# Side-chain swaps in a nanobody modelled against RsfS

The nanobody covers a surface of ribosomal silencing factor RsfS, from Planctomycetaceae, made of β-strands, neighbouring loops and a helical stretch. Aromatic and aliphatic side chains share this surface with polar and charged ones.

Target sequence: MTNATQTRVSKTDGQVTAIRSEAVVQRALENACRIANVCDEYRGLDTVVLDLTQVTPLFDYFVVTTGKSRRQLHAIADHSDDAMRDVGSQRRSTSGYETEWVCQDYGDVVLHVFSPDARNLYDLENLWADAPRVDWQAAVNNA

Starting nanobody: QVQLVESGGGLVQPGRSLRLSCAASGYTISSSILAWYRQAPGKQRELVASIWIYDFTIYADSVKGRFTISRDNGKNTVYLQMNSLKPEDTAVYYCNVPPENYWGQGTQVTVSS

Residues are numbered sequentially along each chain, without an antibody numbering scheme. All structures and outcomes come from computational prediction, and none is measured in an assay. Each design is compared with its parent, the best sequence up to that point.

## 1. I58G

I58G removes a side chain from the binder's CDR2. Its original contacts are unknown because the starting nanobody has no reliable pose. Per the model, the swap probably lowers affinity. The variant is not placed reliably either, so contacts cannot explain the loss.

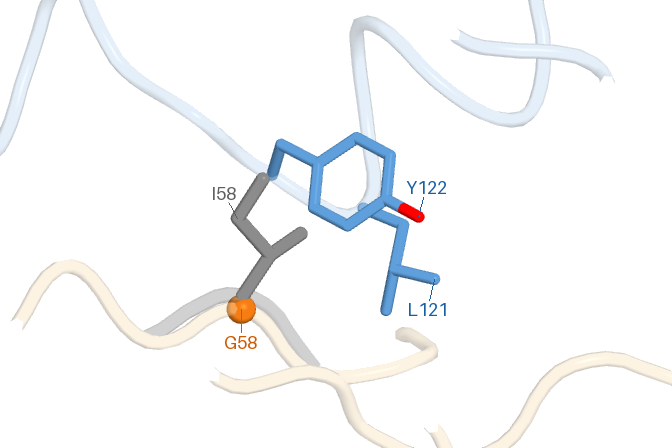
I58G near target L121 and Y122, with the old binder laid onto the new pose, the old side chain gray, the new residue orange and target residues blue. Each close-up shows one of several predicted models, with close polar atoms joined by dashes; the text goes by what most predictions agree on, which may be fewer bonds.

## 2. I58L

I58L exchanges the same isoleucine for its isomer. Relative to the parent, this is likely neutral for predicted binding. The pose remains uncertain, and the starting sequence stays the parent.

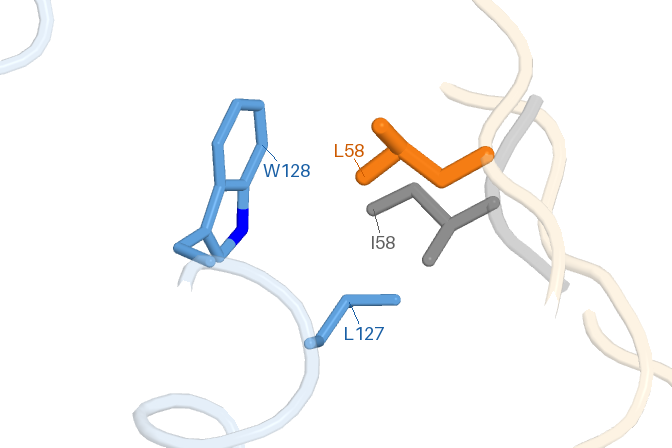
I58L beside target L127 and W128.

## 3. N101Q

N101Q lengthens a CDR3 amide with no established target partner. If tested, it is expected to come out level with the parent. Again, no dependable binding geometry emerges.

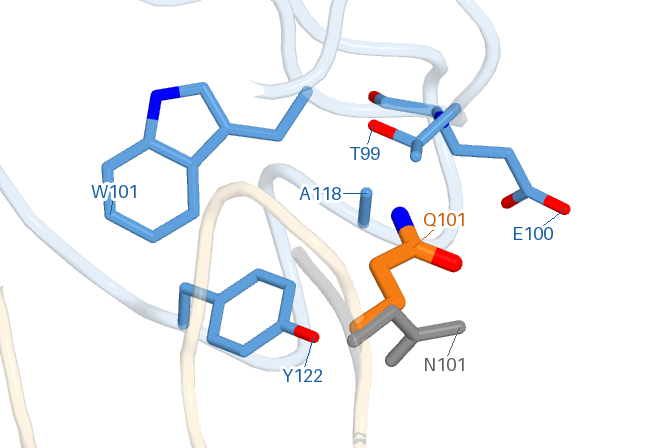
N101Q with target T99, W101 and Y122.

## 4. S31D+Y54R+I58L

S31D adds an acid to CDR1, while Y54R and I58L alter CDR2. None of the old residues has defined contacts. The variant's predicted affinity increases, and it becomes the parent.

The nanobody now adopts a clear pose. Binder R54 forms a salt bridge with target D105, hydrogen-bonds to the backbone of target L58 and G107, and rests against target F59, despite the nearby positive charge of target R92. Binder L58 meets target L127, while binder D31 only grazes target S95. Arginine is a plausible contributor, but this design does not separate the three effects.

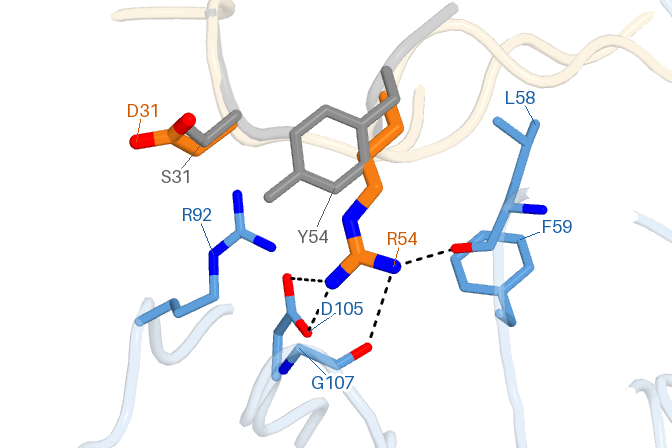
Y54R and S31D with target L58, F59, R92, D105 and G107, the old binder laid onto the new pose.

## 5. R54W+E100Q+N101G

R54W replaces the salt-bridging arginine, alongside E100Q and N101G in CDR3. Binder E100 hydrogen-bonds to the backbone of target G96 and touches target T99, whereas binder N101 has no consistent partner. The combination weakens predicted binding, and the pose becomes uncertain. Losing the salt bridge could be responsible, although the CDR3 swaps may contribute.

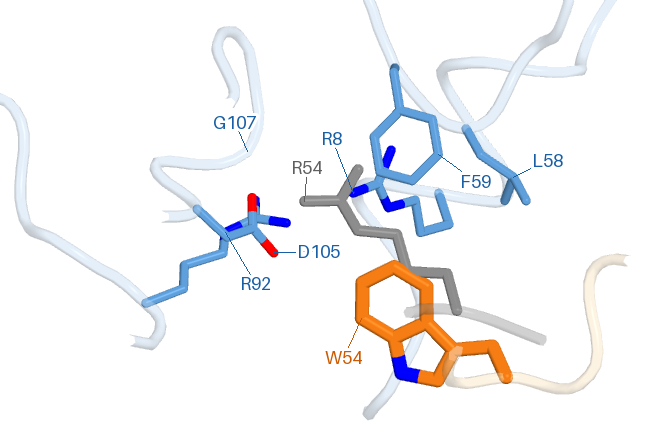
R54W with target L58, F59, R92 and D105.

## 6. R54G

R54G alone deletes the side chain that reaches target D105 and F59. Relative to the parent, it probably binds worse in the model. No reliable pose remains, suggesting that arginine helps anchor CDR2, though glycine may also loosen the loop.

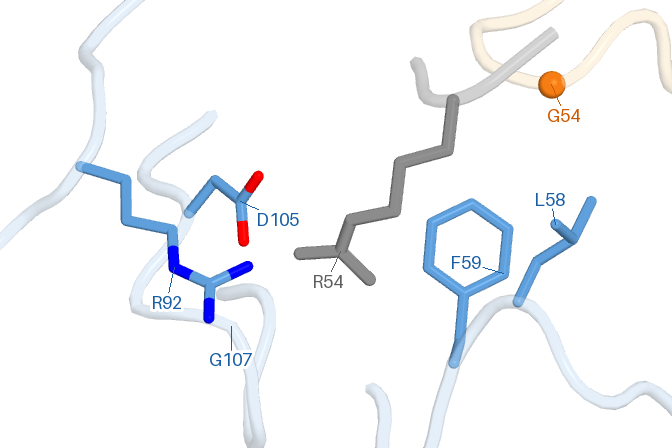
R54G with target F59, D105 and G107.

## 7. T57L

T57L makes a CDR2 position with no persistent target contact more hydrophobic. Per the model, it probably does not alter affinity. The leucine finds no steady partner either. Elsewhere, binder W52 gains contact with target L127 and binder W103 with target L121, without evident benefit, and the swap is not retained.

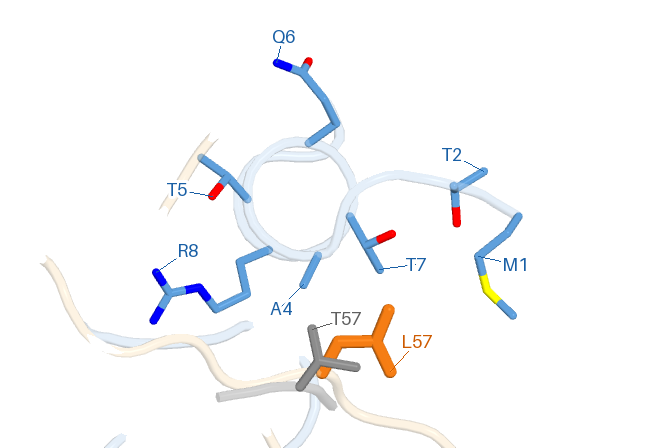
T57L with the target's N-terminal residues, including T5, Q6 and T7.

## 8. R54K

R54K keeps the positive charge facing target D105 but replaces the guanidinium group with an amine. The swap is predicted to be detrimental to binding, and the pose is no longer well defined. Charge alone therefore seems insufficient. Arginine's reach and flat array of hydrogen-bond donors may let it engage the acid and the target backbone together.

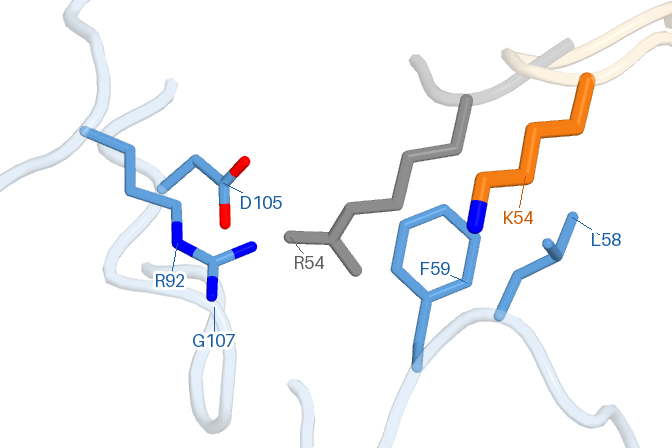
R54K with target L58, R92, D105 and G107.

## 9. Y59F

Y59F removes the hydroxyl from a CDR2 tyrosine that makes no lasting target contact. In a test, it would be expected to match the parent. The pose shifts, but the phenylalanine also stays unengaged, so the hydroxyl appears dispensable. The parent is unchanged.

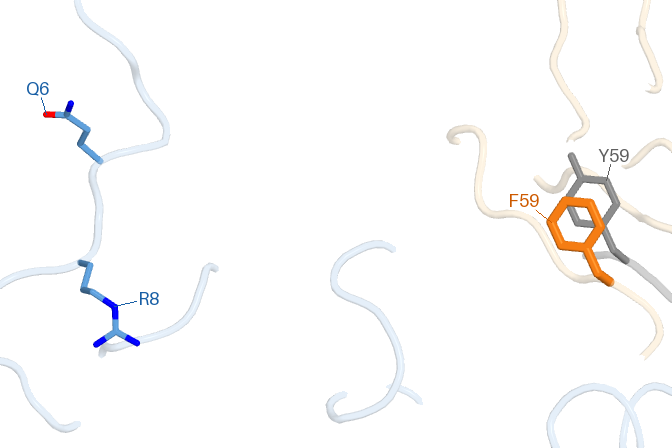
Y59F near target Q6 and R8.

## 10. I33T+D55N+Y59D

I33T puts a smaller, polar residue where CDR1 lies against target W101. D55N and Y59D change CDR2 residues without steady contacts. Computed affinity decreases, and the nanobody cannot be placed with confidence. Poorer packing against the tryptophan is one possible cause, but it cannot be separated from the relocated negative charge.

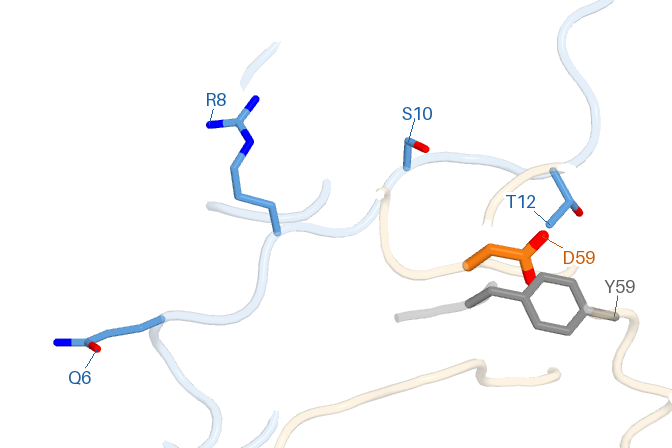
Y59D with target Q6, R8, S10 and T12.

## 11. T57I

T57I replaces the unengaged CDR2 threonine with a nonpolar residue that is also β-branched. It has essentially no effect on predicted binding and is not kept. The pose moves and binder P99 loses contact with target W101. Like leucine, isoleucine finds no stable partner, which probably explains why extra hydrophobicity brings nothing here.

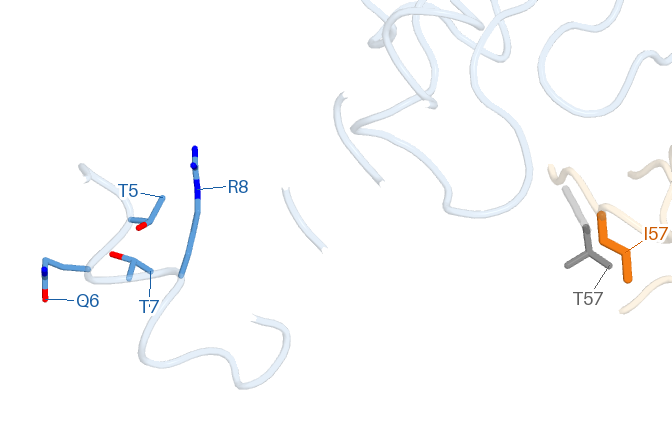
T57I with target T5, Q6, T7 and R8.

## 12. D55N

D55N, now alone, neutralizes a CDR2 aspartate with no regular target partner. In the model, it probably binds about as well as the parent, which stays in place. The asparagine is equally unengaged. This points to I33T, Y59D or a combined effect as the source of the loss in design 10.

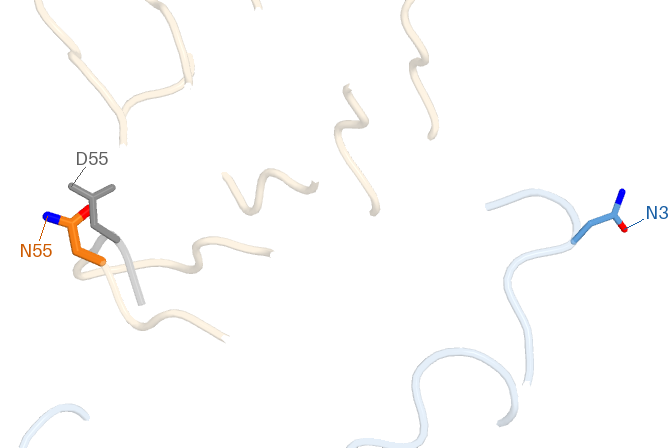
D55N near target N3.

## 13. F56Q

F56Q substitutes a flexible amide for a CDR2 ring that lies against target L58, F59 and W128. Per the model, it probably boosts affinity, and it is carried forward.

Binder Q56 still contacts target F59 and W128 and adds a hydrogen bond to target T56. As the pose shifts, binder W52 and L58 both reach target W128, and binder R54 trades its backbone hydrogen bond to target L58 for packing against that residue. The gain may reflect both the new polar contact and a closer fit around the target tryptophan.

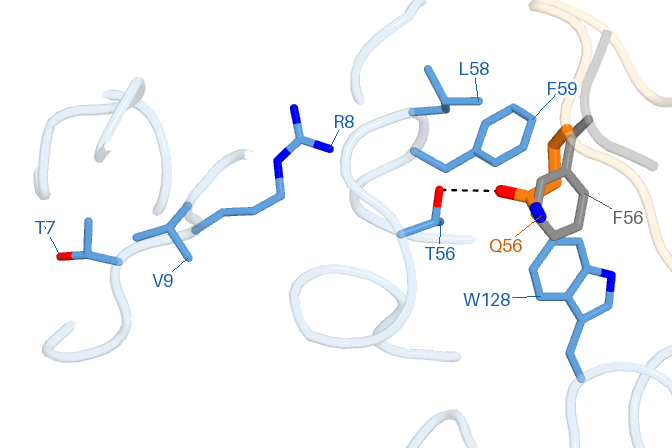
F56Q among target T56, L58, F59 and W128.

## 14. R54F

R54F replaces the arginine that pairs with target D105 and leans on target L58 and F59. Relative to the new parent, this is predicted to be strongly detrimental, and no trustworthy pose survives. Phenylalanine could suit the hydrophobic neighbours but cannot form a salt bridge. With the glycine and lysine results, this suggests that both charge and shape matter.

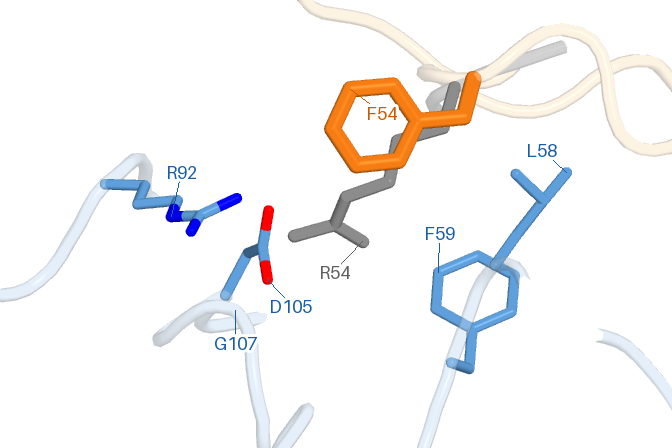
R54F laid onto the earlier pose, with target L58, F59, R92 and D105.

## 15. D55S

D55S shortens and neutralizes a CDR2 residue that now just brushes target L58. If tested, it is predicted to finish level with the parent. Serine keeps the same marginal contact, consistent with a peripheral position, while binder Q56 gains packing against target L58. The swap is not retained.

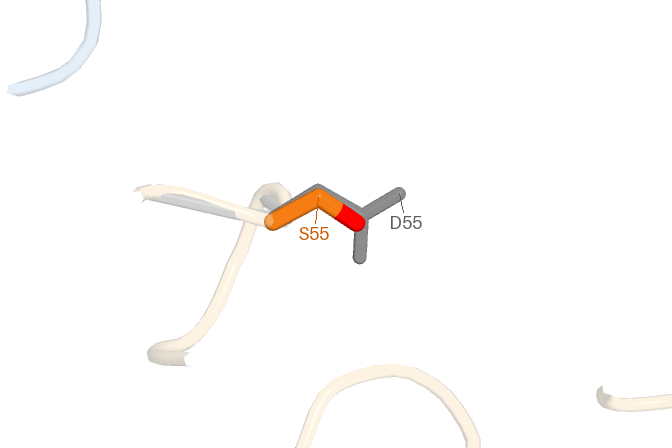
D55S, with no target residue close enough to be drawn.

## 16. I53M

I53M places a longer, unbranched side chain where CDR2 meets target F59 and D105. Predicted affinity increases greatly, and this design becomes the parent.

Methionine keeps both contacts and also reaches target V110. Binder R54 regains its hydrogen bond to the backbone of target L58, and binder Q56 packs against that same leucine. The flexible thioether chain probably fills hydrophobic space beyond isoleucine's reach and lets the loop settle more closely.

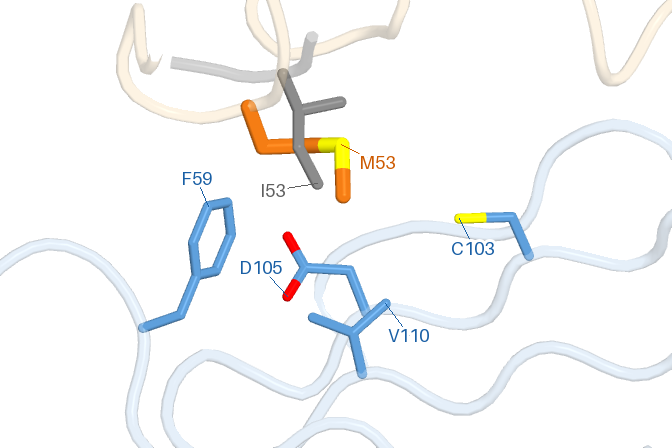
I53M with target F59, C103, D105 and V110.

## 17. D55G

D55G removes the binder side chain that skims target L58. Modelled binding is essentially unaffected, so the parent stands. Glycine still grazes that leucine, although binder Q56 loses its contact with it. The tolerance of asparagine, serine and glycine suggests that the aspartate contributes little.

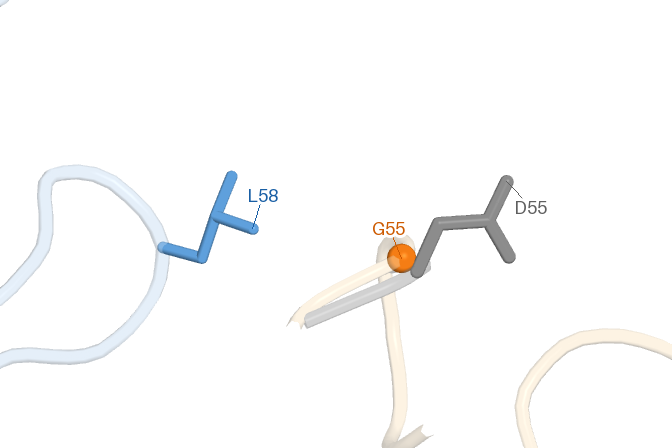
D55G beside target L58.

## 18. W52S+Y59W+P98L

W52S shrinks a CDR2 residue that touches target F62, W101, H112, L124 and W128. Y59W enlarges an unengaged residue, and P98L replaces a CDR3 proline lying against target W101 and Y122. Relative to the parent, this design is predicted to bind far worse, and it has no dependable pose. Serine probably leaves a gap among the target's rings, and losing proline may reshape CDR3, but no swap is isolated.

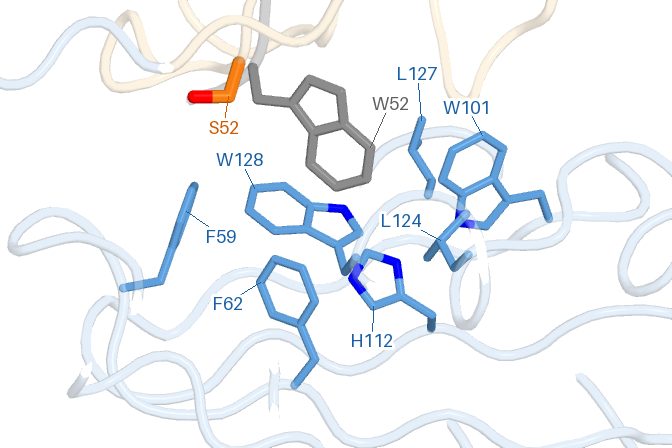
W52S laid onto the earlier pose, with target F62, W101, H112, L124 and W128.

## The best design and what the target favors

Design 16 is the best overall, carrying S31D+I53M+Y54R+F56Q+I58L. Its interface is modelled with confidence, and its predicted binding is far better than that of the starting nanobody.

Final sequence: QVQLVESGGGLVQPGRSLRLSCAASGYTISDSILAWYRQAPGKQRELVASIWMRDQTLYADSVKGRFTISRDNGKNTVYLQMNSLKPEDTAVYYCNVPPENYWGQGTQVTVSS

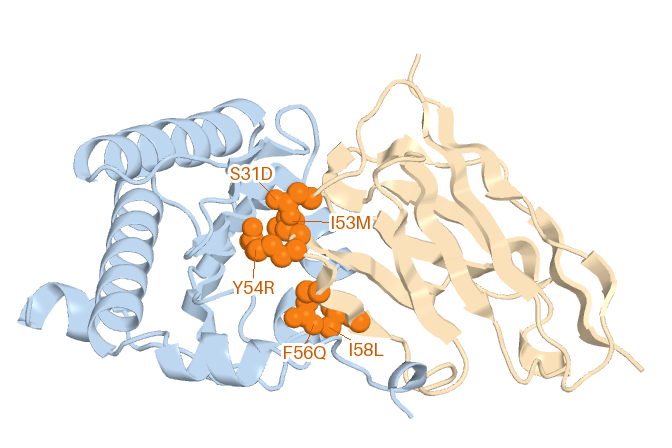
The final complex, with the target pale blue, the binder pale orange and side chains that differ from the start shown as orange spheres.

The predictions favor an interface carried largely by CDR2. Single swaps support arginine at binder position 54 to pair with target D105, a long, flexible hydrophobic residue at 53 to reach target V110, and glutamine at 56 to hydrogen-bond with target T56 while touching the nearby rings.

Nonpolar packing completes the modelled site. Binder W52 sits among the target's aromatic residues, binder L58 meets target L127 and W128, and binder I33, P98 and P99 cover target W101. Their individual importance is less certain, as is the value of binder D31, which ends up near the like charge of target D105.

Binder positions 55 and 57 tolerate the single swaps tried without benefit, and 59 accepts phenylalanine. The predictions argue against replacing binder R54, even with lysine, and against glycine at 58. More tentatively, they disfavor small polar residues at binder positions 33 and 52, where the target presents aromatic surface.